Student: What is the target, and where does the binder sit?

Tutor: It is an XRE-family helix-turn-helix domain from a Paracoccaceae DNA-binding transcriptional regulator. The site is mostly helical, with a patch of leucines and a tyrosine bordered by charged residues. Every structure and binding outcome here is computed, not measured.

Student: The target sequence is: MDKPFADQASRILWHRALLQYTQDEYARRAGLKRAAINNYESGDFQIGLAAARALRKTYGLSLDFIYEGEVEALPMNLRKALLDKPIDR

The starting minibinder, 64 residues long, is: DPYEGVSPQPVFRDFRPAIRALQDRLGMSREEQREATPAVEDLFLELFGPLLEEIEAEQAAAAQ

Structure prediction before any mutation:
Amino acid sequence: MDKPFADQASRILWHRALLQYTQDEYARRAGLKRAAINNYESGDFQIGLAAARALRKTYGLSLDFIYEGEVEALPMNLRKALLDKPIDR
Amino acid sequence: DPYEGVSPQPVFRDFRPAIRALQDRLGMSREEQREATPAVEDLFLELFGPLLEEIEAEQAAAAQ
């Protein structure tokens, strides 16, 4: 089954799981709809720029990380968390 | 739609390596490049954010 945005989806899911938030809590804190988070985590939909900007502002997730998987763009606490709990991909 | 296939990730994917190439040419260390990332992303958002968000809205409307 093809998921054209599986990489982006796995990174968003990883971060939400790290915080132990439901999709609703995660979306609400960023000013997003739960359905949008669900769509991005499905891997079927690319995260839009407005949503990526909201995640960046709210959670510190750089665009380099969200879109390209660049882990060096993350703050130190998230880089350490990634070493302890790698993204399952 | 004159912007068919345009979305934020491909545009960012073109933008970011071009900036890295310039940073490399200017002799910026890896640490300096990492520290500059928030500013580079701010520049992307300032330059292209409004247009990309407008395109996203038009594409969403056209899908219905």
């Amino acid at each position: 089954m093809d998921k054209p945005f599986a990489d982006q989806a796995s990174r968003i899911l990883w971060h939400r799981a790290l915080l132990q938030y439901t999709q609703d809590e995660y979306a609400r804190r960023a000013g997003l709809k739960r359905a949008a988070i669900n769509n991005y985590e499905s891997g079927d939909f690319q995260i839009g720029l407005a949503a990526a900007r909201a995640l960046r502002k709210t959670y510190g997730l750089s665009l380099d990380f969200i879109y390209e998987g660049e882990v060096e763009a993350l703050p130190m606490n998230l880089r350490k968390a990634l070493l302890d709990k790698p993204i399952d991909r | 739609d004159p912007y068919e296939g345009v979305s934020p990730q491909p545009v960012f994917r073109d933008f970011r390596p071009a900036i890295r190439a310039l940073q490399d040419r200017l002799g910026m260390s890896r640490e300096e490049q990492r520290e500059a990332t928030p500013a580079v992303e701010d520049l992307f958002l300032e330059l292209f954010g409004p247009l990309l968000e407008e395109i996203e809205a038009e594409q969403a409307a056209a899908a219905q």

How do they meet?

Tutor: Binder helix 1 lies against target L63, D64, Y67 and E68. Helix 2 runs past target E72, R56, L63, R53 and L49. Each step mutates the running best, initially this starting design.

Student: What does P8L+F12L+F44Y do?

Tutor: It gives a poorer predicted binder. In helix 1, L8 keeps proline's contacts with target L49 and Y67, while L12 retains target L63 and Y67 but loses D64 and E68. In helix 2, Y44 rests against target L63, which F44 only grazes. The smaller side chain at 12 may cost coverage, but the effects are not separated.

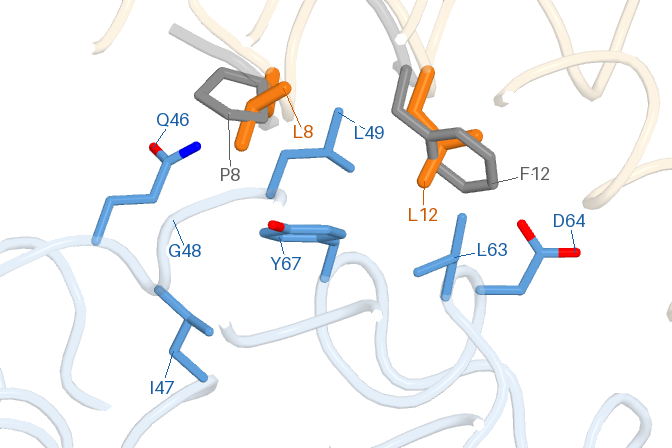
P8L+F12L near target L49, L63 and Y67, with old side chains gray, new ones orange and target residues blue. In every panel, a dashed line is a polar contact in that particular model; the discussion ignores those that don't recur across predictions.

Student: What about Q9L+R16Y+E41Q?

Tutor: It comes out far behind in the prediction, with no reliable placement. Beforehand, binder Q9 hydrogen-bonds to target Q8 and the Y67 backbone, and R16, also in helix 1, pairs with target D64. E41 in helix 2 pairs with target R56 and hydrogen-bonds to the L63 and D64 backbone. Removing two charges and an amide plausibly dismantles this network.

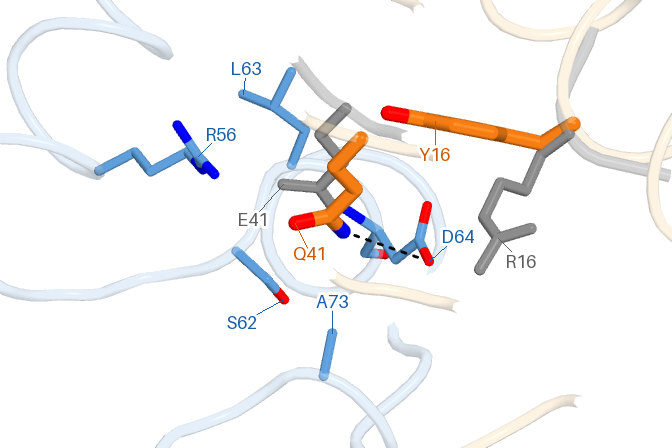
R16Y+E41Q with target R56, L63 and D64.

Student: And R13Y?

Tutor: This is predicted to diminish binding sharply. R13 in helix 1 lies against target E68 and forms a salt bridge with it. Tyrosine cannot supply that positive charge, which may explain why the pose becomes uncertain.

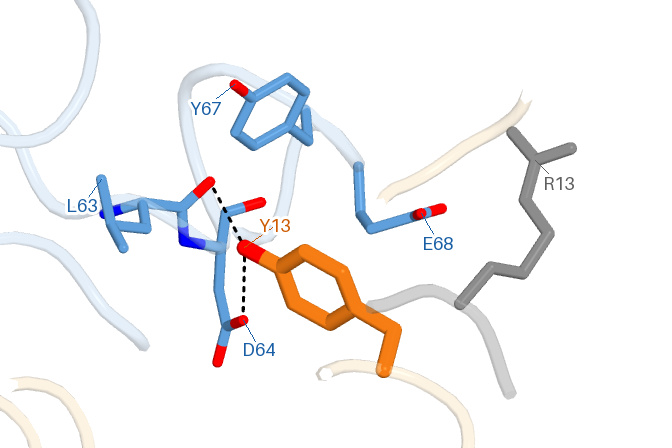
R13Y with target D64, Y67 and E68.

Student: How does G49L fare?

Tutor: It underperforms in silico. This helix 2 glycine hardly reaches target L49, whereas the new leucine packs against it. However, the binder shifts: despite some new contacts, its F12, L45 and L52 lose packing with target E68, R53 and L49, respectively. Filling one gap seems to disturb the fit elsewhere.

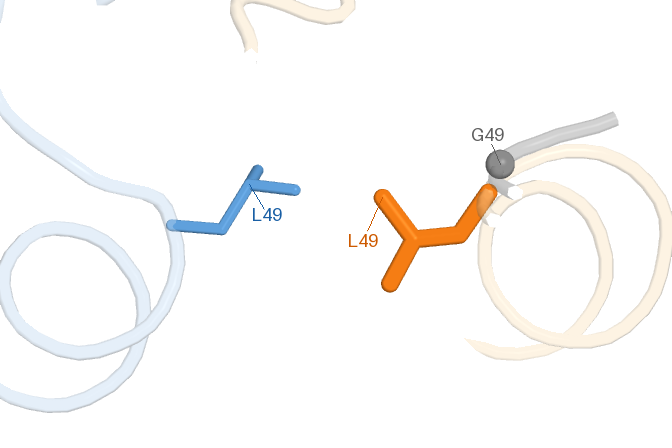
G49L beside target L49, with the old binder laid onto the new pose.

Student: What happens with F12W+E41L?

Tutor: The result is a far poorer predicted binder, with no dependable pose. Tryptophan may crowd the space binder F12 fills between target L63 and Y67, while leucine cannot reproduce E41's salt bridge or side-chain hydrogen bonds. Either mutation could be responsible.

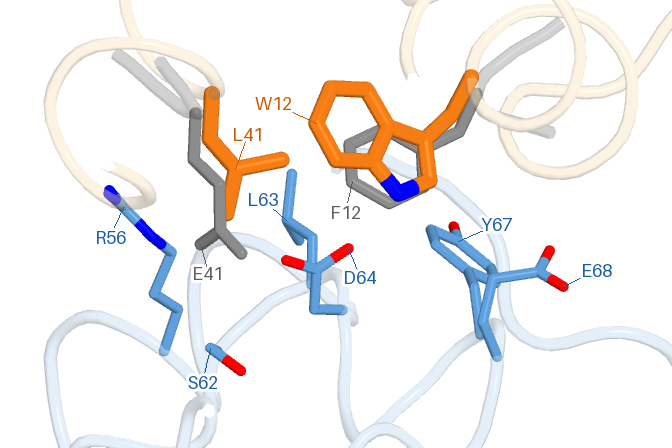
F12W+E41L laid onto the earlier pose, near target R56, L63 and Y67.

Student: And R13H+E56I?

Tutor: It underperforms badly in silico, and its placement is unresolved. Histidine is shorter than arginine and mostly neutral, so probably a poor partner for target E68. Binder E56, in helix 2, touches target G48 and L49 and hydrogen-bonds to the L49 backbone, a bond isoleucine's side chain cannot make.

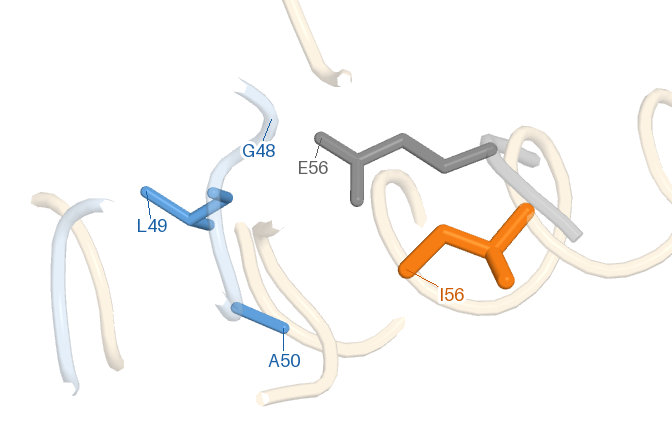
E56I laid onto the earlier pose, near target G48, L49 and A50.

Student: What does P8L do alone?

Tutor: It comes out behind in the prediction. Leucine again keeps target L49 and Y67. Binder T37 gains contact with target A73, but binder L45 loses target R53. These contacts do not clearly explain the result; proline may simply suit the start of helix 1.

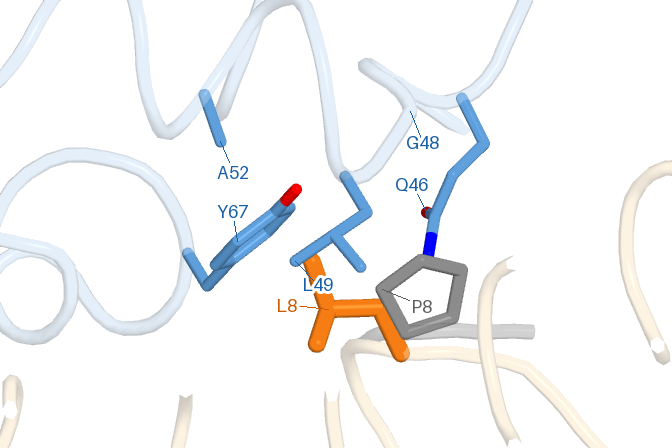
P8L with target Q46, L49 and Y67.

Student: How about S7L+F12V+R34W?

Tutor: That is predicted to diminish binding, and the new contacts cannot be trusted. Binder S7, in a loop, originally hydrogen-bonds to target Q46, and R34 in helix 2 leans on target E72. Losing the hydroxyl, shrinking F12 or adding a bulky tryptophan could each contribute.

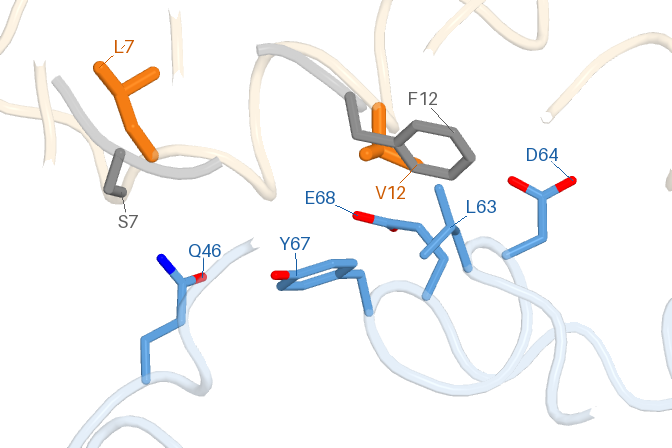
S7L+F12V with target Q46, L63 and Y67.

Student: What comes of R34Q+G49K?

Tutor: A poorer predicted binder. Glutamine removes a positive charge near target R79 and touches target L74 and P75 instead of E72, while binder K49 finds no steady partner. The pose moves, and helix 1 trades contacts, losing its hydrogen bond to target Q8. Any relief from repulsion appears to be outweighed.

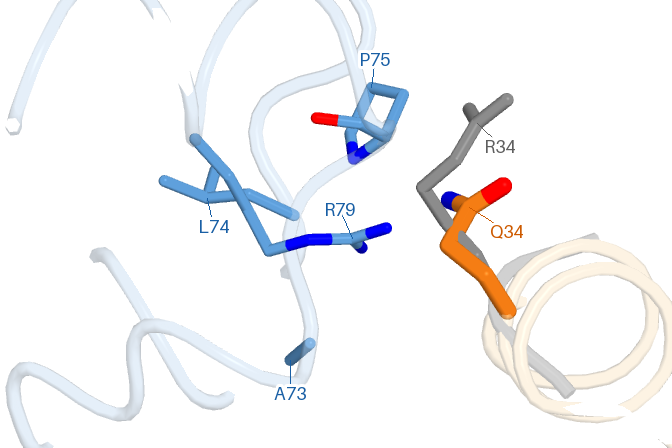
R34Q near target L74, P75 and R79, with the old binder laid onto the new pose.

Student: And Q9V?

Tutor: It underperforms in silico. Valine touches target Y67 and E68 but gives up glutamine's hydrogen bonds. The binder shifts, gaining a salt bridge to target E72 while its F12, R13 and R16 lose some of their original packing. Those hydrogen bonds probably help position helix 1.

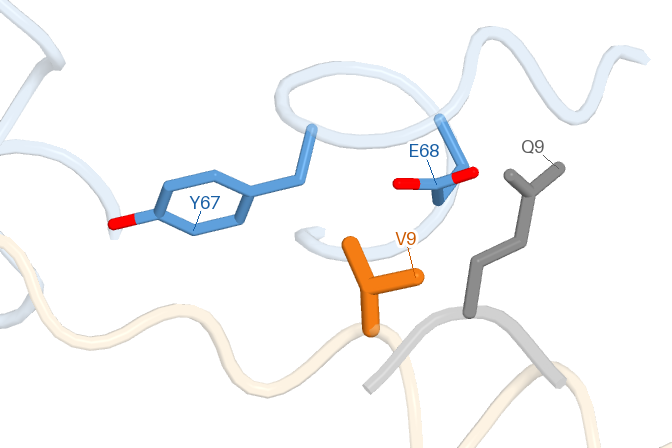
Q9V near target Y67 and E68, with the old binder laid onto the new pose.

Student: What about D42W?

Tutor: This step comes out behind in the prediction, without a settled pose. D42 in helix 2 forms a salt bridge with target R56, and a large neutral ring is apparently no substitute.

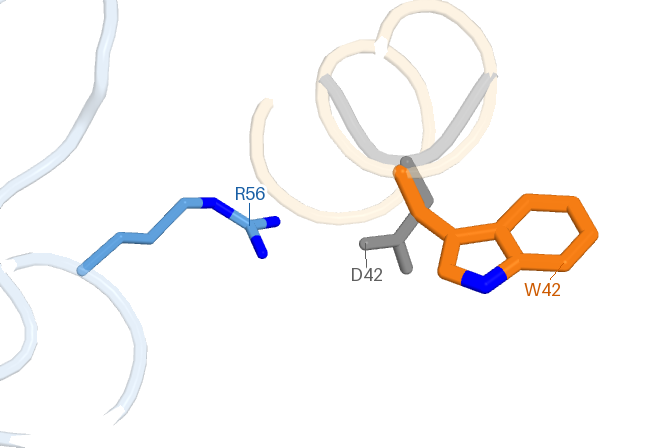
D42W beside target R56.

Student: How does E4A+P10R+T37V fare?

Tutor: It outperforms the starting design in silico and becomes the running best. In helix 2, T37 only skims target D64 and A73, whereas V37 packs against A73. Swapping a hydroxyl for a methyl plausibly suits that nonpolar neighbor. Loop position 4 has no steady contact either way, and R10 in helix 1 loses proline's faint touch on target Q46. Removing that proline might steady the helix, so valine cannot take sole credit.

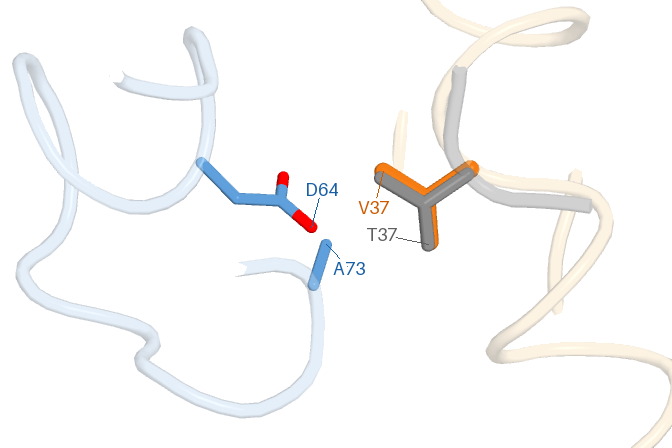
T37V with target D64 and A73.

Student: What does F12S+L45D do to that design?

Tutor: It is predicted to diminish binding greatly, leaving no credible pose. Binder F12 and L45 both cover target L63, and L45, in helix 2, also meets target L49 and R53. Small polar replacements probably strip out the interface's hydrophobic center.

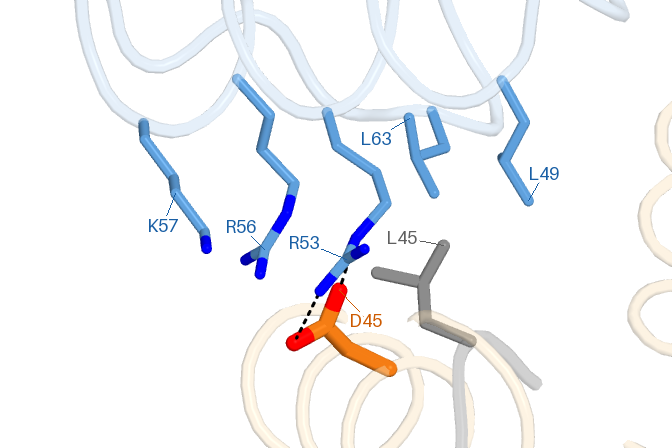
L45D with target L49, R53 and L63.

Student: And E41Y+L45Y?

Tutor: It falls far behind in the prediction, with its position undetermined. Tyrosine at 41 lacks the charge that pairs with target R56, and at 45 it may be too bulky between target L49 and L63. Neither mutation is tested alone.

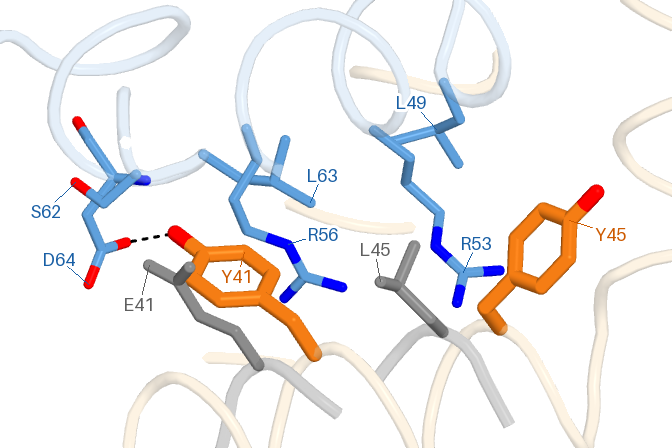
E41Y+L45Y with target L49, R56 and L63.

Student: What about P17A?

Tutor: It is a better predicted binder and is carried forward. Neither residue at this helix 1 position has a steady target contact, but binder P8, F44 and E53 gain packing with target Q46, L49 and A50, respectively. Proline interrupts a helix's backbone hydrogen bonds, so alanine may help by making the helix more regular.

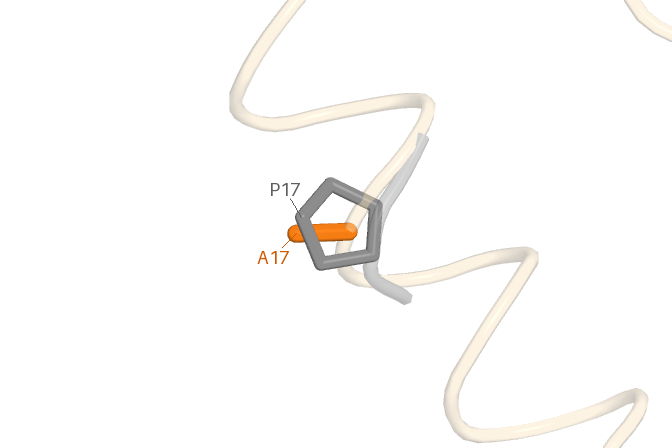
P17A, with no target residue close enough to draw.

Student: What happens with D1S+V40A?

Tutor: The pair is predicted to boost binding and joins the running best. Position 1, in the opening loop, and position 40, in helix 2, make no lasting target contact before or after. Binder R20 gains a salt bridge with target D64, which may help, though the contacts do not show how either mutation brings it about.

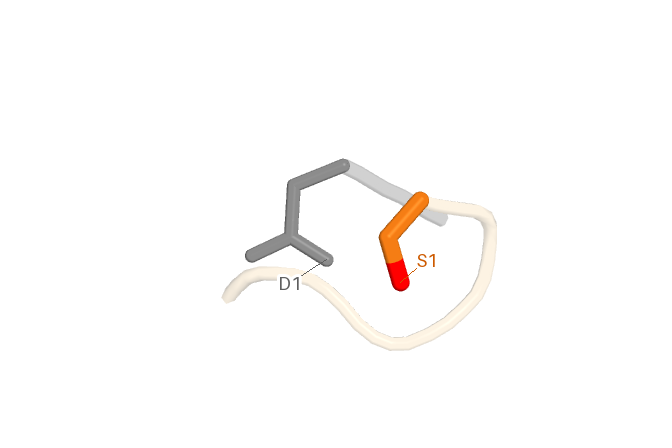
D1S, with no target residue close enough to draw.

Student: And R16K?

Tutor: It comes out about level in the prediction, so R16 stays. Lysine keeps the salt bridge to target D64 and adds packing there. Binder R20 loses its bridge to D64, while binder E41 no longer sits near that like charge. These changes may offset one another.

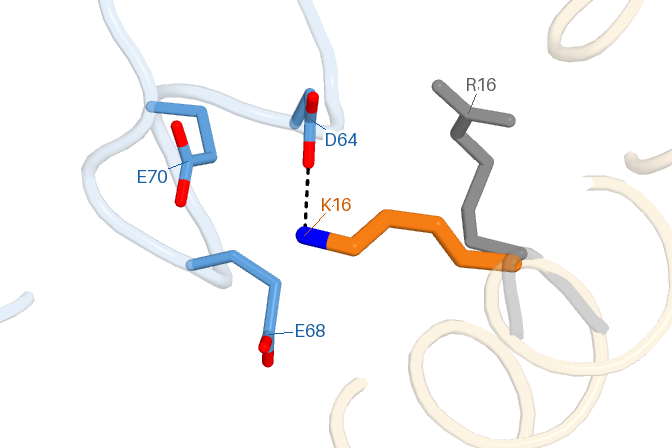
R16K with target D64, E68 and E70.

Student: How about R16H+R30N?

Tutor: It underperforms the running best in silico. H16 only brushes target D64 and E70, and N30 in helix 2 loses arginine's pairing with target E72. Giving up both salt bridges probably outweighs binder P8's new packing against target G48 and L49.

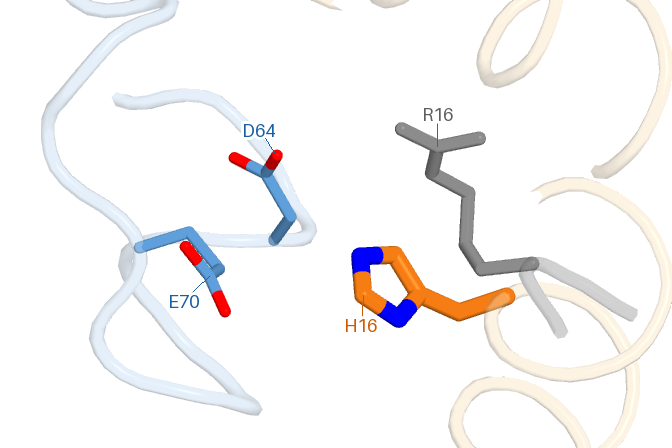
R16H with target D64 and E70.

Student: Which design is best overall?

Tutor: The one carrying D1S+E4A+P10R+P17A+T37V+V40A. It is a far better predicted binder than the start, with a confidently modelled interface. Its sequence is: SPYAGVSPQRVFRDFRAAIRALQDRLGMSREEQREAVPAAEDLFLELFGPLLEEIEAEQAAAAQ

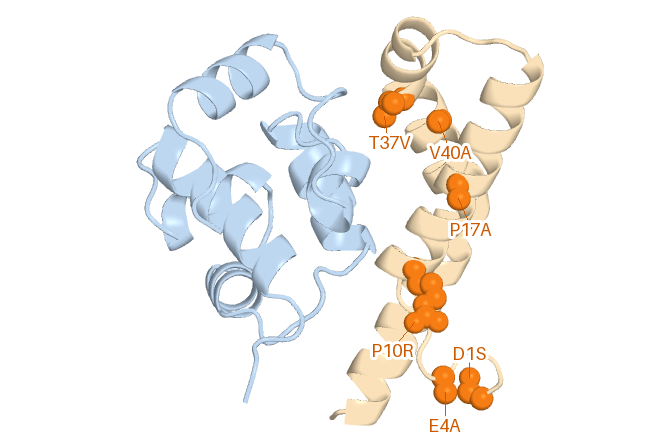
The final complex, with the target pale blue, the binder pale orange and side chains that differ from the start as orange spheres.

Student: What does this target want from a binder?

Tutor: The predictions favor a closely fitted nonpolar center: binder F12 and L45 over target L63, with P8, F44 and L52 extending the cover to target Y67 and L49, and V37 against target A73.

Around it they favor complementary charges. Binder R13 faces target E68, arginine or lysine at 16 faces target D64, and binder E41 and D42 face target R56. The final model also pairs binder R20, R30 and E53 with target D64, E72 and R53, while binder Q9 and E56 hydrogen-bond to the target backbone. Single mutations support keeping P8, Q9, R13, D42 and G49; the case for most other positions rests on combined mutations or contacts alone.

The predictions disfavor trading these polar partners for hydrophobic side chains, shrinking or enlarging the central residues, and adding bulk at binder position 49. They favor preserving the main contacts and adjusting the rim and scaffold, as with alanine in place of proline inside helix 1.